# Side-chain swaps in an antibody Fv against a DUF6950 family protein

The antibody covered a largely helical surface of a DUF6950 family protein from Enterobacteriaceae. An exposed tryptophan and leucine offered nonpolar packing there, beside a helix rich in lysine and a short loop beginning with glycine.

Target sequence: MMDHNAVVQICQDALDNPFKQGTNDCNVVVLKLVDLLTGSNWYSQCRFKTLKGGLKQLKELGVETTFELIQDRLEAVTHPIDGDIWLDPADAHTMCIVISGRLLGVNTEHTEFKLVPKRKDGTYYRIRK

Starting antibody: VH: EVQLEESGGGLVTPGGSLRLSCAASGYTEELARDSWVRQTPEKRLEWVAFILGGSSKKSYPDTVKGRFTISRDDAKNTLYLQMSSLQSEDTAMYYCTRVNTDPIDYWGRGTTLTVSS VL: QAVVTQESALTTSPGETVTLTCRSSTGAVTDDHLVNWVQEKPDHLFTGLIGADNEKYAGVPVRFSGSLIGGKAALTITGAQTEDEAIYFCALKQVRNEVFGGGTKLTVL

The two are predicted to dock like this:
Amino acid sequence: MMDHNAVVQICQDALDNPFKQGTNDCNVVVLKLVDLLTGSNWYSQCRFKTLKGGLKQLKELGVETTFELIQDRLEAVTHPIDGDIWLDPADAHTMCIVISGRLLGVNTEHTEFKLVPKRKDGTYYRIRK
Amino acid sequence: EVQLEESGGGLVTPGGSLRLSCAASGYTEELARDSWVRQTPEKRLEWVAFILGGSSKKSYPDTVKGRFTISRDDAKNTLYLQMSSLQSEDTAMYYCTRVNTDPIDYWGRGTTLTVSS
Amino acid sequence: QAVVTQESALTTSPGETVTLTCRSSTGAVTDDHLVNWVQEKPDHLFTGLIGADNEKYAGVPVRFSGSLIGGKAALTITGAQTEDEAIYFCALKQVRNEVFGGGTKLTVL
Repeated sequence: MMDHNAVVQICQDALDNPFKQGTNDCNVVVLKLVDLLTGSNWYSQCRFKTLKGGLKQLKELGVETTFELIQDRLEAVTHPIDGDIWLDPADAHTMCIVISGRLLGVNTEHTEFKLVPKRKDGTYYRIRK
Repeated sequence: EVQLEESGGGLVTPGGSLRLSCAASGYTEELARDSWVRQTPEKRLEWVAFILGGSSKKSYPDTVKGRFTISRDDAKNTLYLQMSSLQSEDTAMYYCTRVNTDPIDYWGRGTTLTVSS
Repeated sequence: QAVVTQESALTTSPGETVTLTCRSSTGAVTDDHLVNWVQEKPDHLFTGLIGADNEKYAGVPVRFSGSLIGGKAALTITGAQTEDEAIYFCALKQVRNEVFGGGTKLTVL
């Protein structure tokens, strides 16, 4: 059974705090979700602090994006549910968690997370152990 | 702290096969870039493979692609390099390395492969 | 494929500052490159010195520092010591590729 309350709490924590690249951004929130659902500790190992430092750490590990880092644990799905991840077809660094039938997205000023309508473009993925 | 120890080197005739092992002692880190690097008799360093722990991502230069396979056994905390179709140009000291997320760059002491008739 | 070039040999004296350089055939080395510096001492003892963002690895003496100078990666030893006599390699890493320079033999007399 997926712990839906814990998924909601991850998303609520992101909504309750200012958006900050490196500390409260879509990559950080997705890593927290992967750790919750798979039992990994990748968020704590990576210790992302800044956008630039995070990107260099990913490249040093041998991937360009957080999506590539977690890709082996993802399965493409056609009918997304809460806890799934949407990958932006226009920006490989942008992922949004599906929650409450919407996406955990970012406002245009990049100052806060907000819930936005699900997209018909792009691909949805389910996290698998 | 991690220590790396290579083994499995030796003398092989051209066309032969050999598997190198790299035992990692200490804490097992899932997210790390594990690599094999070789030093030729001319003292040049050449990267020959890497694997990203925690994923299936692997990469090889064209000089060894199709002949060498890197793999990792997390239960044994061991990195492998399976080599086939060995040629005299593969003669080298082979090192395993690990770069973790701290970061720290660990190197083993190396194991020698000689490919000679 | 990039060729990475280093001085073949440099000589310094204890207490002096020496700078080793690392150049790419494909253009300037920038902060978008992942530059690593590695020291080789006798009996095949390799020690990583400098990693991403010119960050010094743990346990590396303070006299070692990495930088970018004039489109080259640089390793500076401020106050060289006799135990710093070694071969120093730079490597330019990319996501799925890594190219080593030919190494610089540093002699400390």

Residues are numbered sequentially along each chain. At the start, the heavy-chain loops reached from target W42 and Q45 across L61 to D72, while the light-chain loops lay along target K52, K56, K59 and the loop from G62 to E64. All structures and binding outcomes here were computed, and experiments might show something different.

Trial 1. The heavy-chain swaps L31F/G54S gave a far poorer predicted binder than the start. Heavy-chain L31 had rested against target W42 and made a backbone hydrogen bond to Q45, while heavy-chain G54 grazed the same tryptophan. Added bulk may have crowded this spot, but the variant could not be placed reliably on the target.

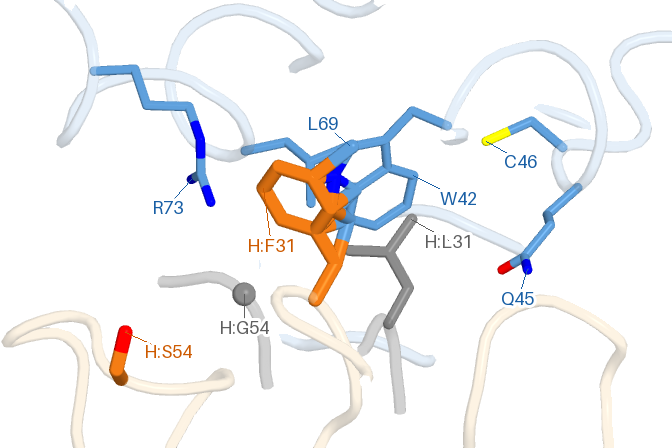
Heavy-chain L31F/G54S near target W42 and Q45, with old side chains in gray, new ones in orange and target residues in blue. In every panel, a dashed line is a polar contact in that particular model; the discussion ignores those that don't recur across predictions.

Trial 2. Heavy-chain R33E/S56E was strongly disfavored by the calculation. The arginine had lain against target L61 and hydrogen-bonded to the E60 backbone, and the serine had bonded to target D72. No dependable structure emerged, though glutamate cannot replace either side chain as a hydrogen-bond donor and was plausibly repelled by these acidic neighbors.

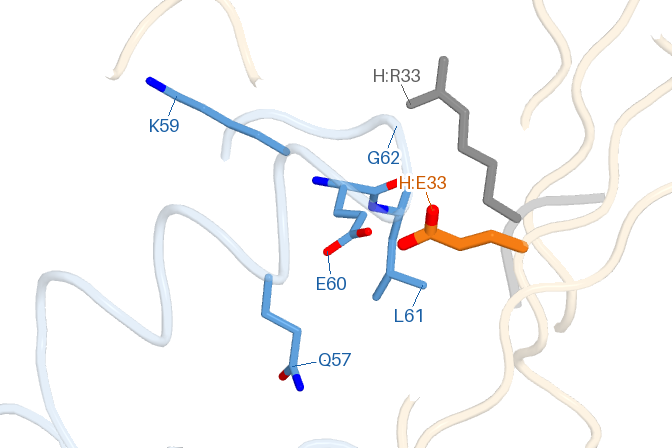
Heavy-chain R33E laid onto the earlier pose, beside target E60 and L61.

Trial 3. Heavy-chain L31Q with light-chain D31Y came out behind in the prediction. The glutamine still touched target W42, but bonded to the N41 backbone in place of Q45. The tyrosine kept a backbone bond to target K56 and gave up the salt bridge to K52. Heavy-chain T101 also lost contacts with target Q45 and L61, so the cost may have been spread across the interface.

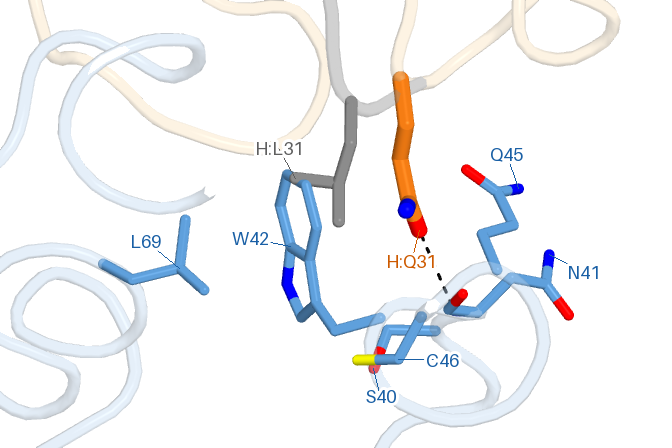
Heavy-chain L31Q with target N41, W42 and Q45.

Trial 4. Pairing heavy-chain L31R with light-chain D53S produced a much poorer predicted binder. A charged side chain replaced the leucine on target W42, and the aspartate that had paired with target K56 was removed. The modelled complex was too uncertain to show which change mattered.

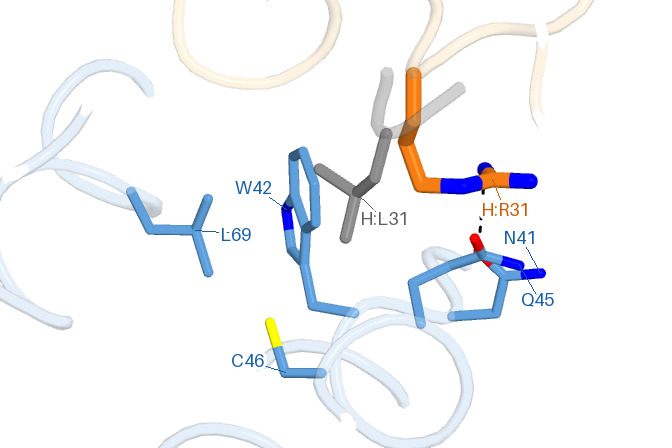
Heavy-chain L31R near target W42, Q45 and L69.

Trial 5. The calculation strongly disfavored heavy-chain G54L/T101S. The threonine had bonded to the target Q45 backbone and fitted against Q57 and L61. Serine lacks its methyl group, and leucine adds bulk near target W42. Either could have hurt, but there was no trustworthy pose to inspect.

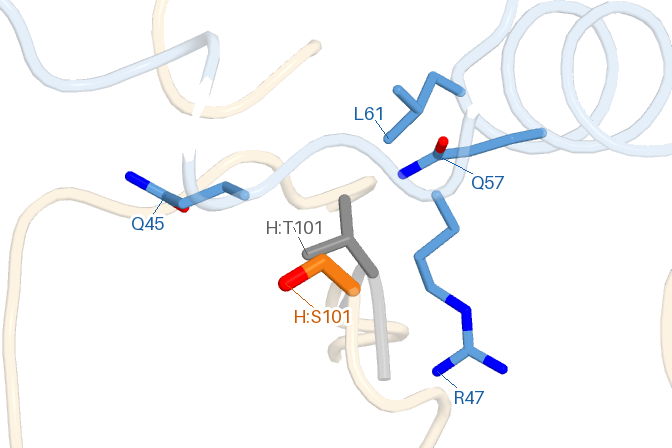
Heavy-chain T101S among target Q45, Q57 and L61.

Trial 6. Heavy-chain K57I/D102G came out ahead of the start in the prediction. The isoleucine only brushed the target, whereas lysine had contacted E68 and bonded to Q71, and the glycine gave up a salt bridge to target R47. Light-chain R96, however, gained a hydrogen bond to the target G62 backbone. The loops may have settled more comfortably, since the local losses do not explain the gain. Both swaps were kept.

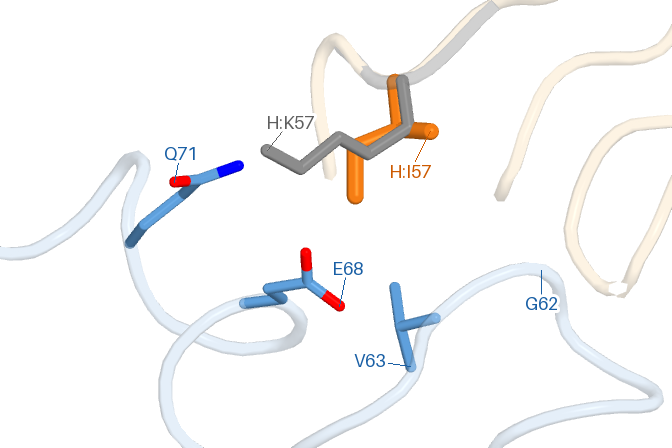
Heavy-chain K57I near target V63, E68 and Q71.

Trial 7. Heavy-chain L52N with light-chain V95T fell far behind the best design so far in the prediction. The asparagine touched target V63 instead of L61. The threonine retained valine's packing and added a bond to target E64, but light-chain R96 lost its bond to target G62, and heavy-chain S56 its backbone bond to D72. New polar contacts apparently could not repay these losses.

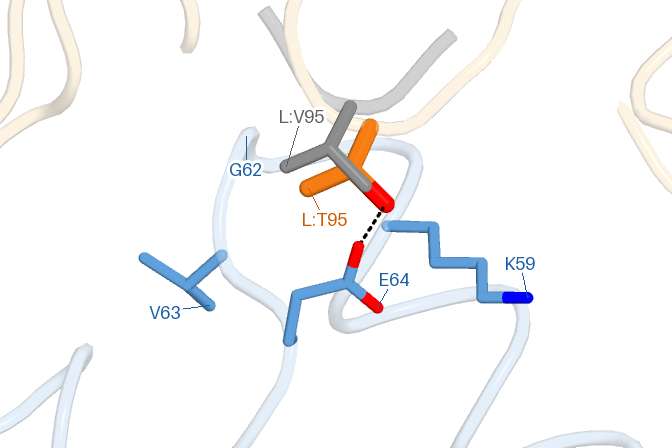
Light-chain V95T beside target K59, G62, V63 and E64.

Trial 8. Heavy-chain T101I with light-chain R96Q was a poorer predicted binder. The glutamine preserved the bond to the target G62 backbone. The isoleucine packed more widely, reaching target C46 and Q57, but lost the bond to the Q45 backbone. Threonine's hydroxyl may have been worth more than extra packing, although losing arginine's charge could also have contributed.

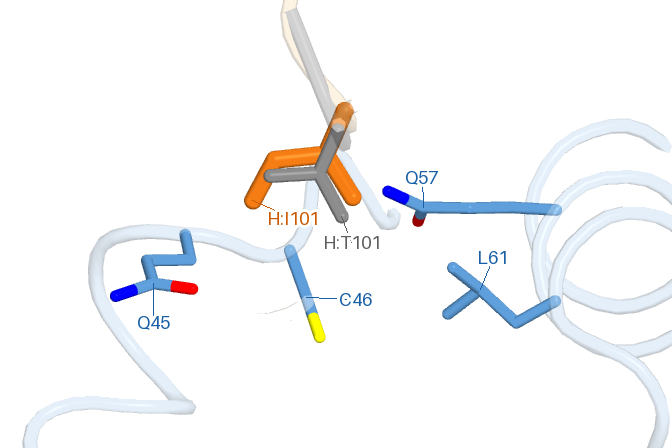
Heavy-chain T101I with target Q45, C46, Q57 and L61.

Trial 9. Light-chain A52T/Y57E left the prediction about level. The threonine hydrogen-bonded to target E60, where alanine had simply packed, and the glutamate made no lasting contact. Gains elsewhere came with a loss of packing between light-chain V95 and target G62, so the effects may have cancelled. Neither swap was kept.

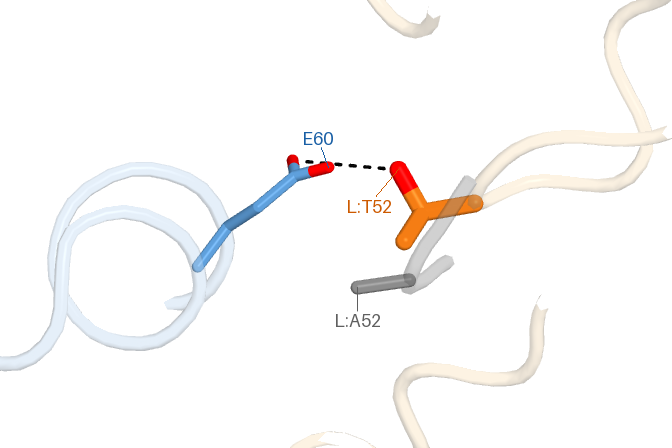
Light-chain A52T beside target E60.

Trial 10. The calculation favored heavy-chain V99L with light-chain Q94Y. The leucine touched target E60 more lightly than valine had, and neither residue at light-chain position 94 engaged the target steadily. The benefit was perhaps indirect, as new backbone hydrogen bonds joined heavy-chain T101 to target Q57 and light-chain A52 to target E60. Both swaps were carried forward.

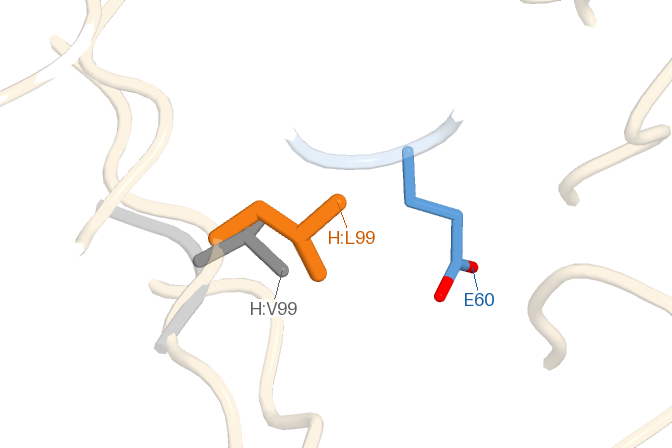
Heavy-chain V99L beside target E60.

Trial 11. With heavy-chain E29G/A32S, predicted binding was essentially unchanged. The glycine gave up glutamate's packing against target Q45, and the serine, like alanine, only skimmed L61. A new backbone bond from heavy-chain T101 to target R47 may have helped offset the loss. The best design so far stayed as it was.

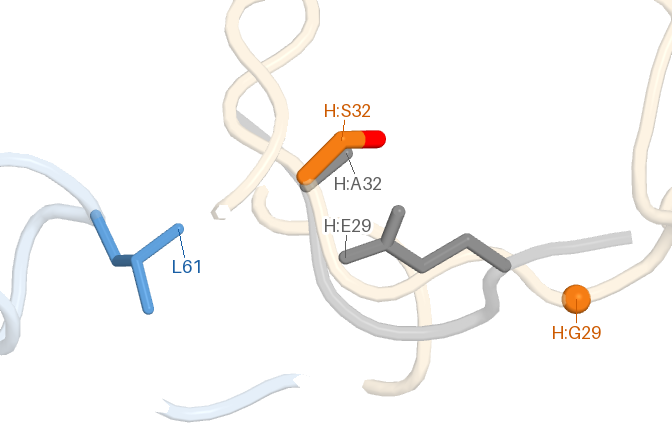
Heavy-chain E29G/A32S near target L61, with the old binder laid onto the new pose.

Trial 12. Heavy-chain S56T with light-chain L34R made a far poorer predicted binder. The threonine kept the bonds to target D72, and the arginine still lay against target K59, but now put like charges together. That repulsion may have shifted the antibody: light-chain V95 left target K59, and heavy-chain E30 lost the hydrogen bond and packing it had by now established with target W42.

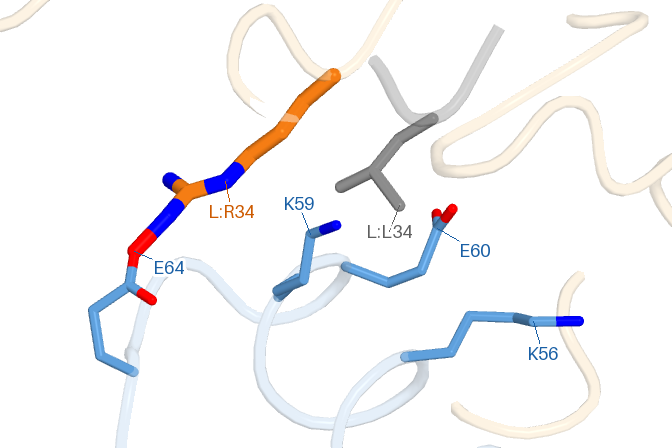
Light-chain L34R near target K56, K59 and E64.

Trial 13. Heavy-chain F50Y/I57Y came out far behind in the prediction. Heavy-chain Y50 added a bond to the target G62 backbone, and heavy-chain Y57 settled against target V63 and E68. Meanwhile, heavy-chain E30 lost its hold on target W42 and its salt bridge to R73. The larger side chains seem to have gained local contact at the expense of the wider fit.

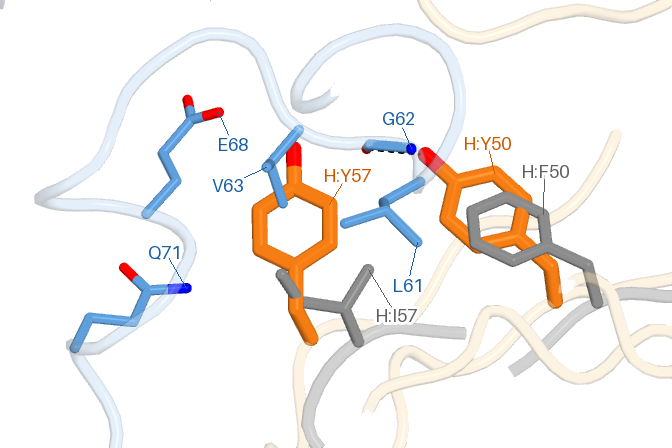
Heavy-chain F50Y/I57Y with target G62, V63 and E68.

Trial 14. Heavy-chain S55T with light-chain D53Y was a better predicted binder. The tyrosine traded a salt bridge with target K56 for packing along both K52 and K56, whose long hydrocarbon stems can suit an aromatic ring. The threonine made only glancing contacts. Light-chain D32 also gained a salt bridge to target K59, and heavy-chain T101 packed against target Q57. Both swaps were kept, their separate contributions unknown.

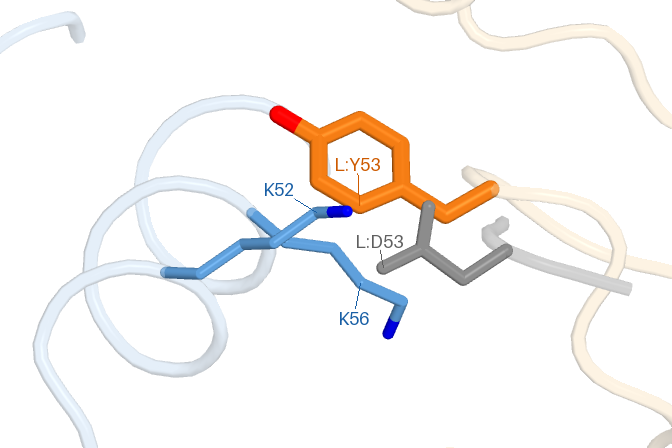
Light-chain D53Y beside target K52 and K56.

Trial 15. Heavy-chain L31Y/P103I was heavily disfavored by the calculation. The tyrosine lay against target W42 and Q45 but lacked leucine's contact with L61 and backbone bond to Q45. The isoleucine reached target R47, while heavy-chain E30 parted from target W42 and R73. The ring at heavy-chain position 31 may have fitted poorly in a space that suited leucine.

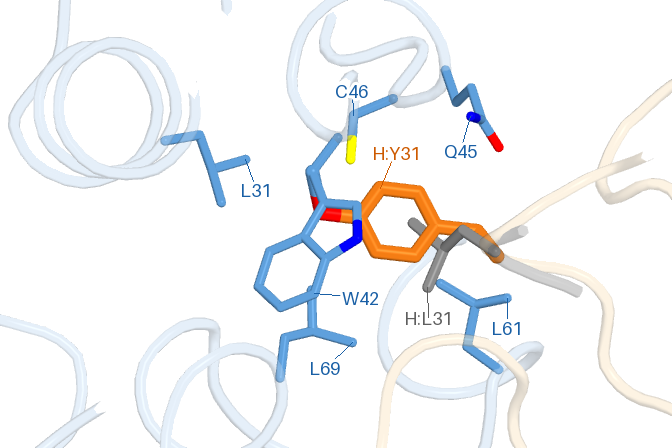
Heavy-chain L31Y among target W42, Q45 and L61.

Trial 16. Heavy-chain G53P with light-chain L34K finished far behind in the prediction. The proline, like glycine, hardly met target W42, and the lysine only grazed K59, where leucine had packed. Despite new contacts nearby, heavy-chain E30 again lost target W42 and R73. Charge repulsion at target K59 would agree with trial 12, though proline could also have reshaped its loop.

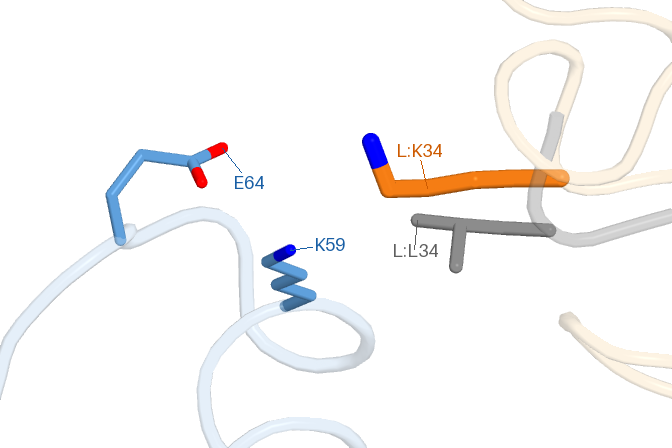
Light-chain L34K near target K59 and E64.

The best design overall came from trial 14 and was a far better predicted binder than the start, with a confidently modelled interface. It carried heavy-chain S55T/K57I/V99L/D102G and light-chain D53Y/Q94Y.

Final antibody: VH: EVQLEESGGGLVTPGGSLRLSCAASGYTEELARDSWVRQTPEKRLEWVAFILGGTSIKSYPDTVKGRFTISRDDAKNTLYLQMSSLQSEDTAMYYCTRLNTGPIDYWGRGTTLTVSS VL: QAVVTQESALTTSPGETVTLTCRSSTGAVTDDHLVNWVQEKPDHLFTGLIGAYNEKYAGVPVRFSGSLIGGKAALTITGAQTEDEAIYFCALKYVRNEVFGGGTKLTVL

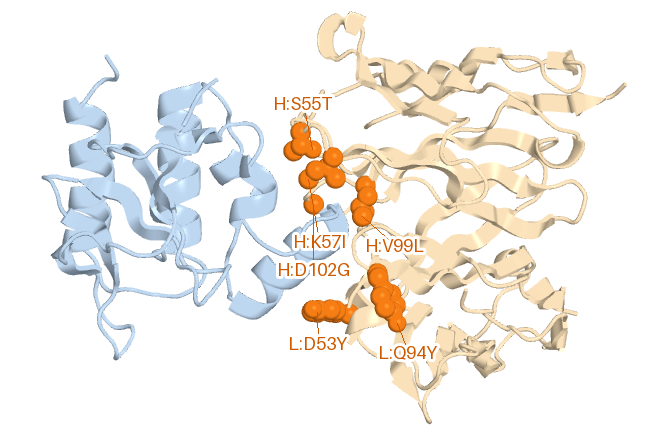
The final complex, with the target in pale blue, the antibody in pale orange and side chains that differ from the start as orange spheres.

Because swaps came in pairs, the preferences of single positions remain inferences. The predictions favored nonpolar cover for target W42 and L61, supplied by leucines at heavy-chain positions 31 and 52. Around this patch they favored well-placed polar groups: heavy-chain E30 at target W42 and R73, heavy-chain R33 at the target E60 backbone, and the small hydroxyl-bearing heavy-chain S56 and T101 at target D72 and Q45, respectively. Along the target's lysines, they favored aromatic or aliphatic packing from light-chain Y53 and L34, with salt bridges from light-chain D32 and E55. Heavy-chain F50 and light-chain V95 and R96 covered the target loop at G62.

The predictions disfavored designs that put aromatic or polar residues at heavy-chain position 31, positive charge against target K59, or glutamates beside target E60 and D72. Extra local contacts also brought no predicted benefit when heavy-chain E30 lost its hold on target W42.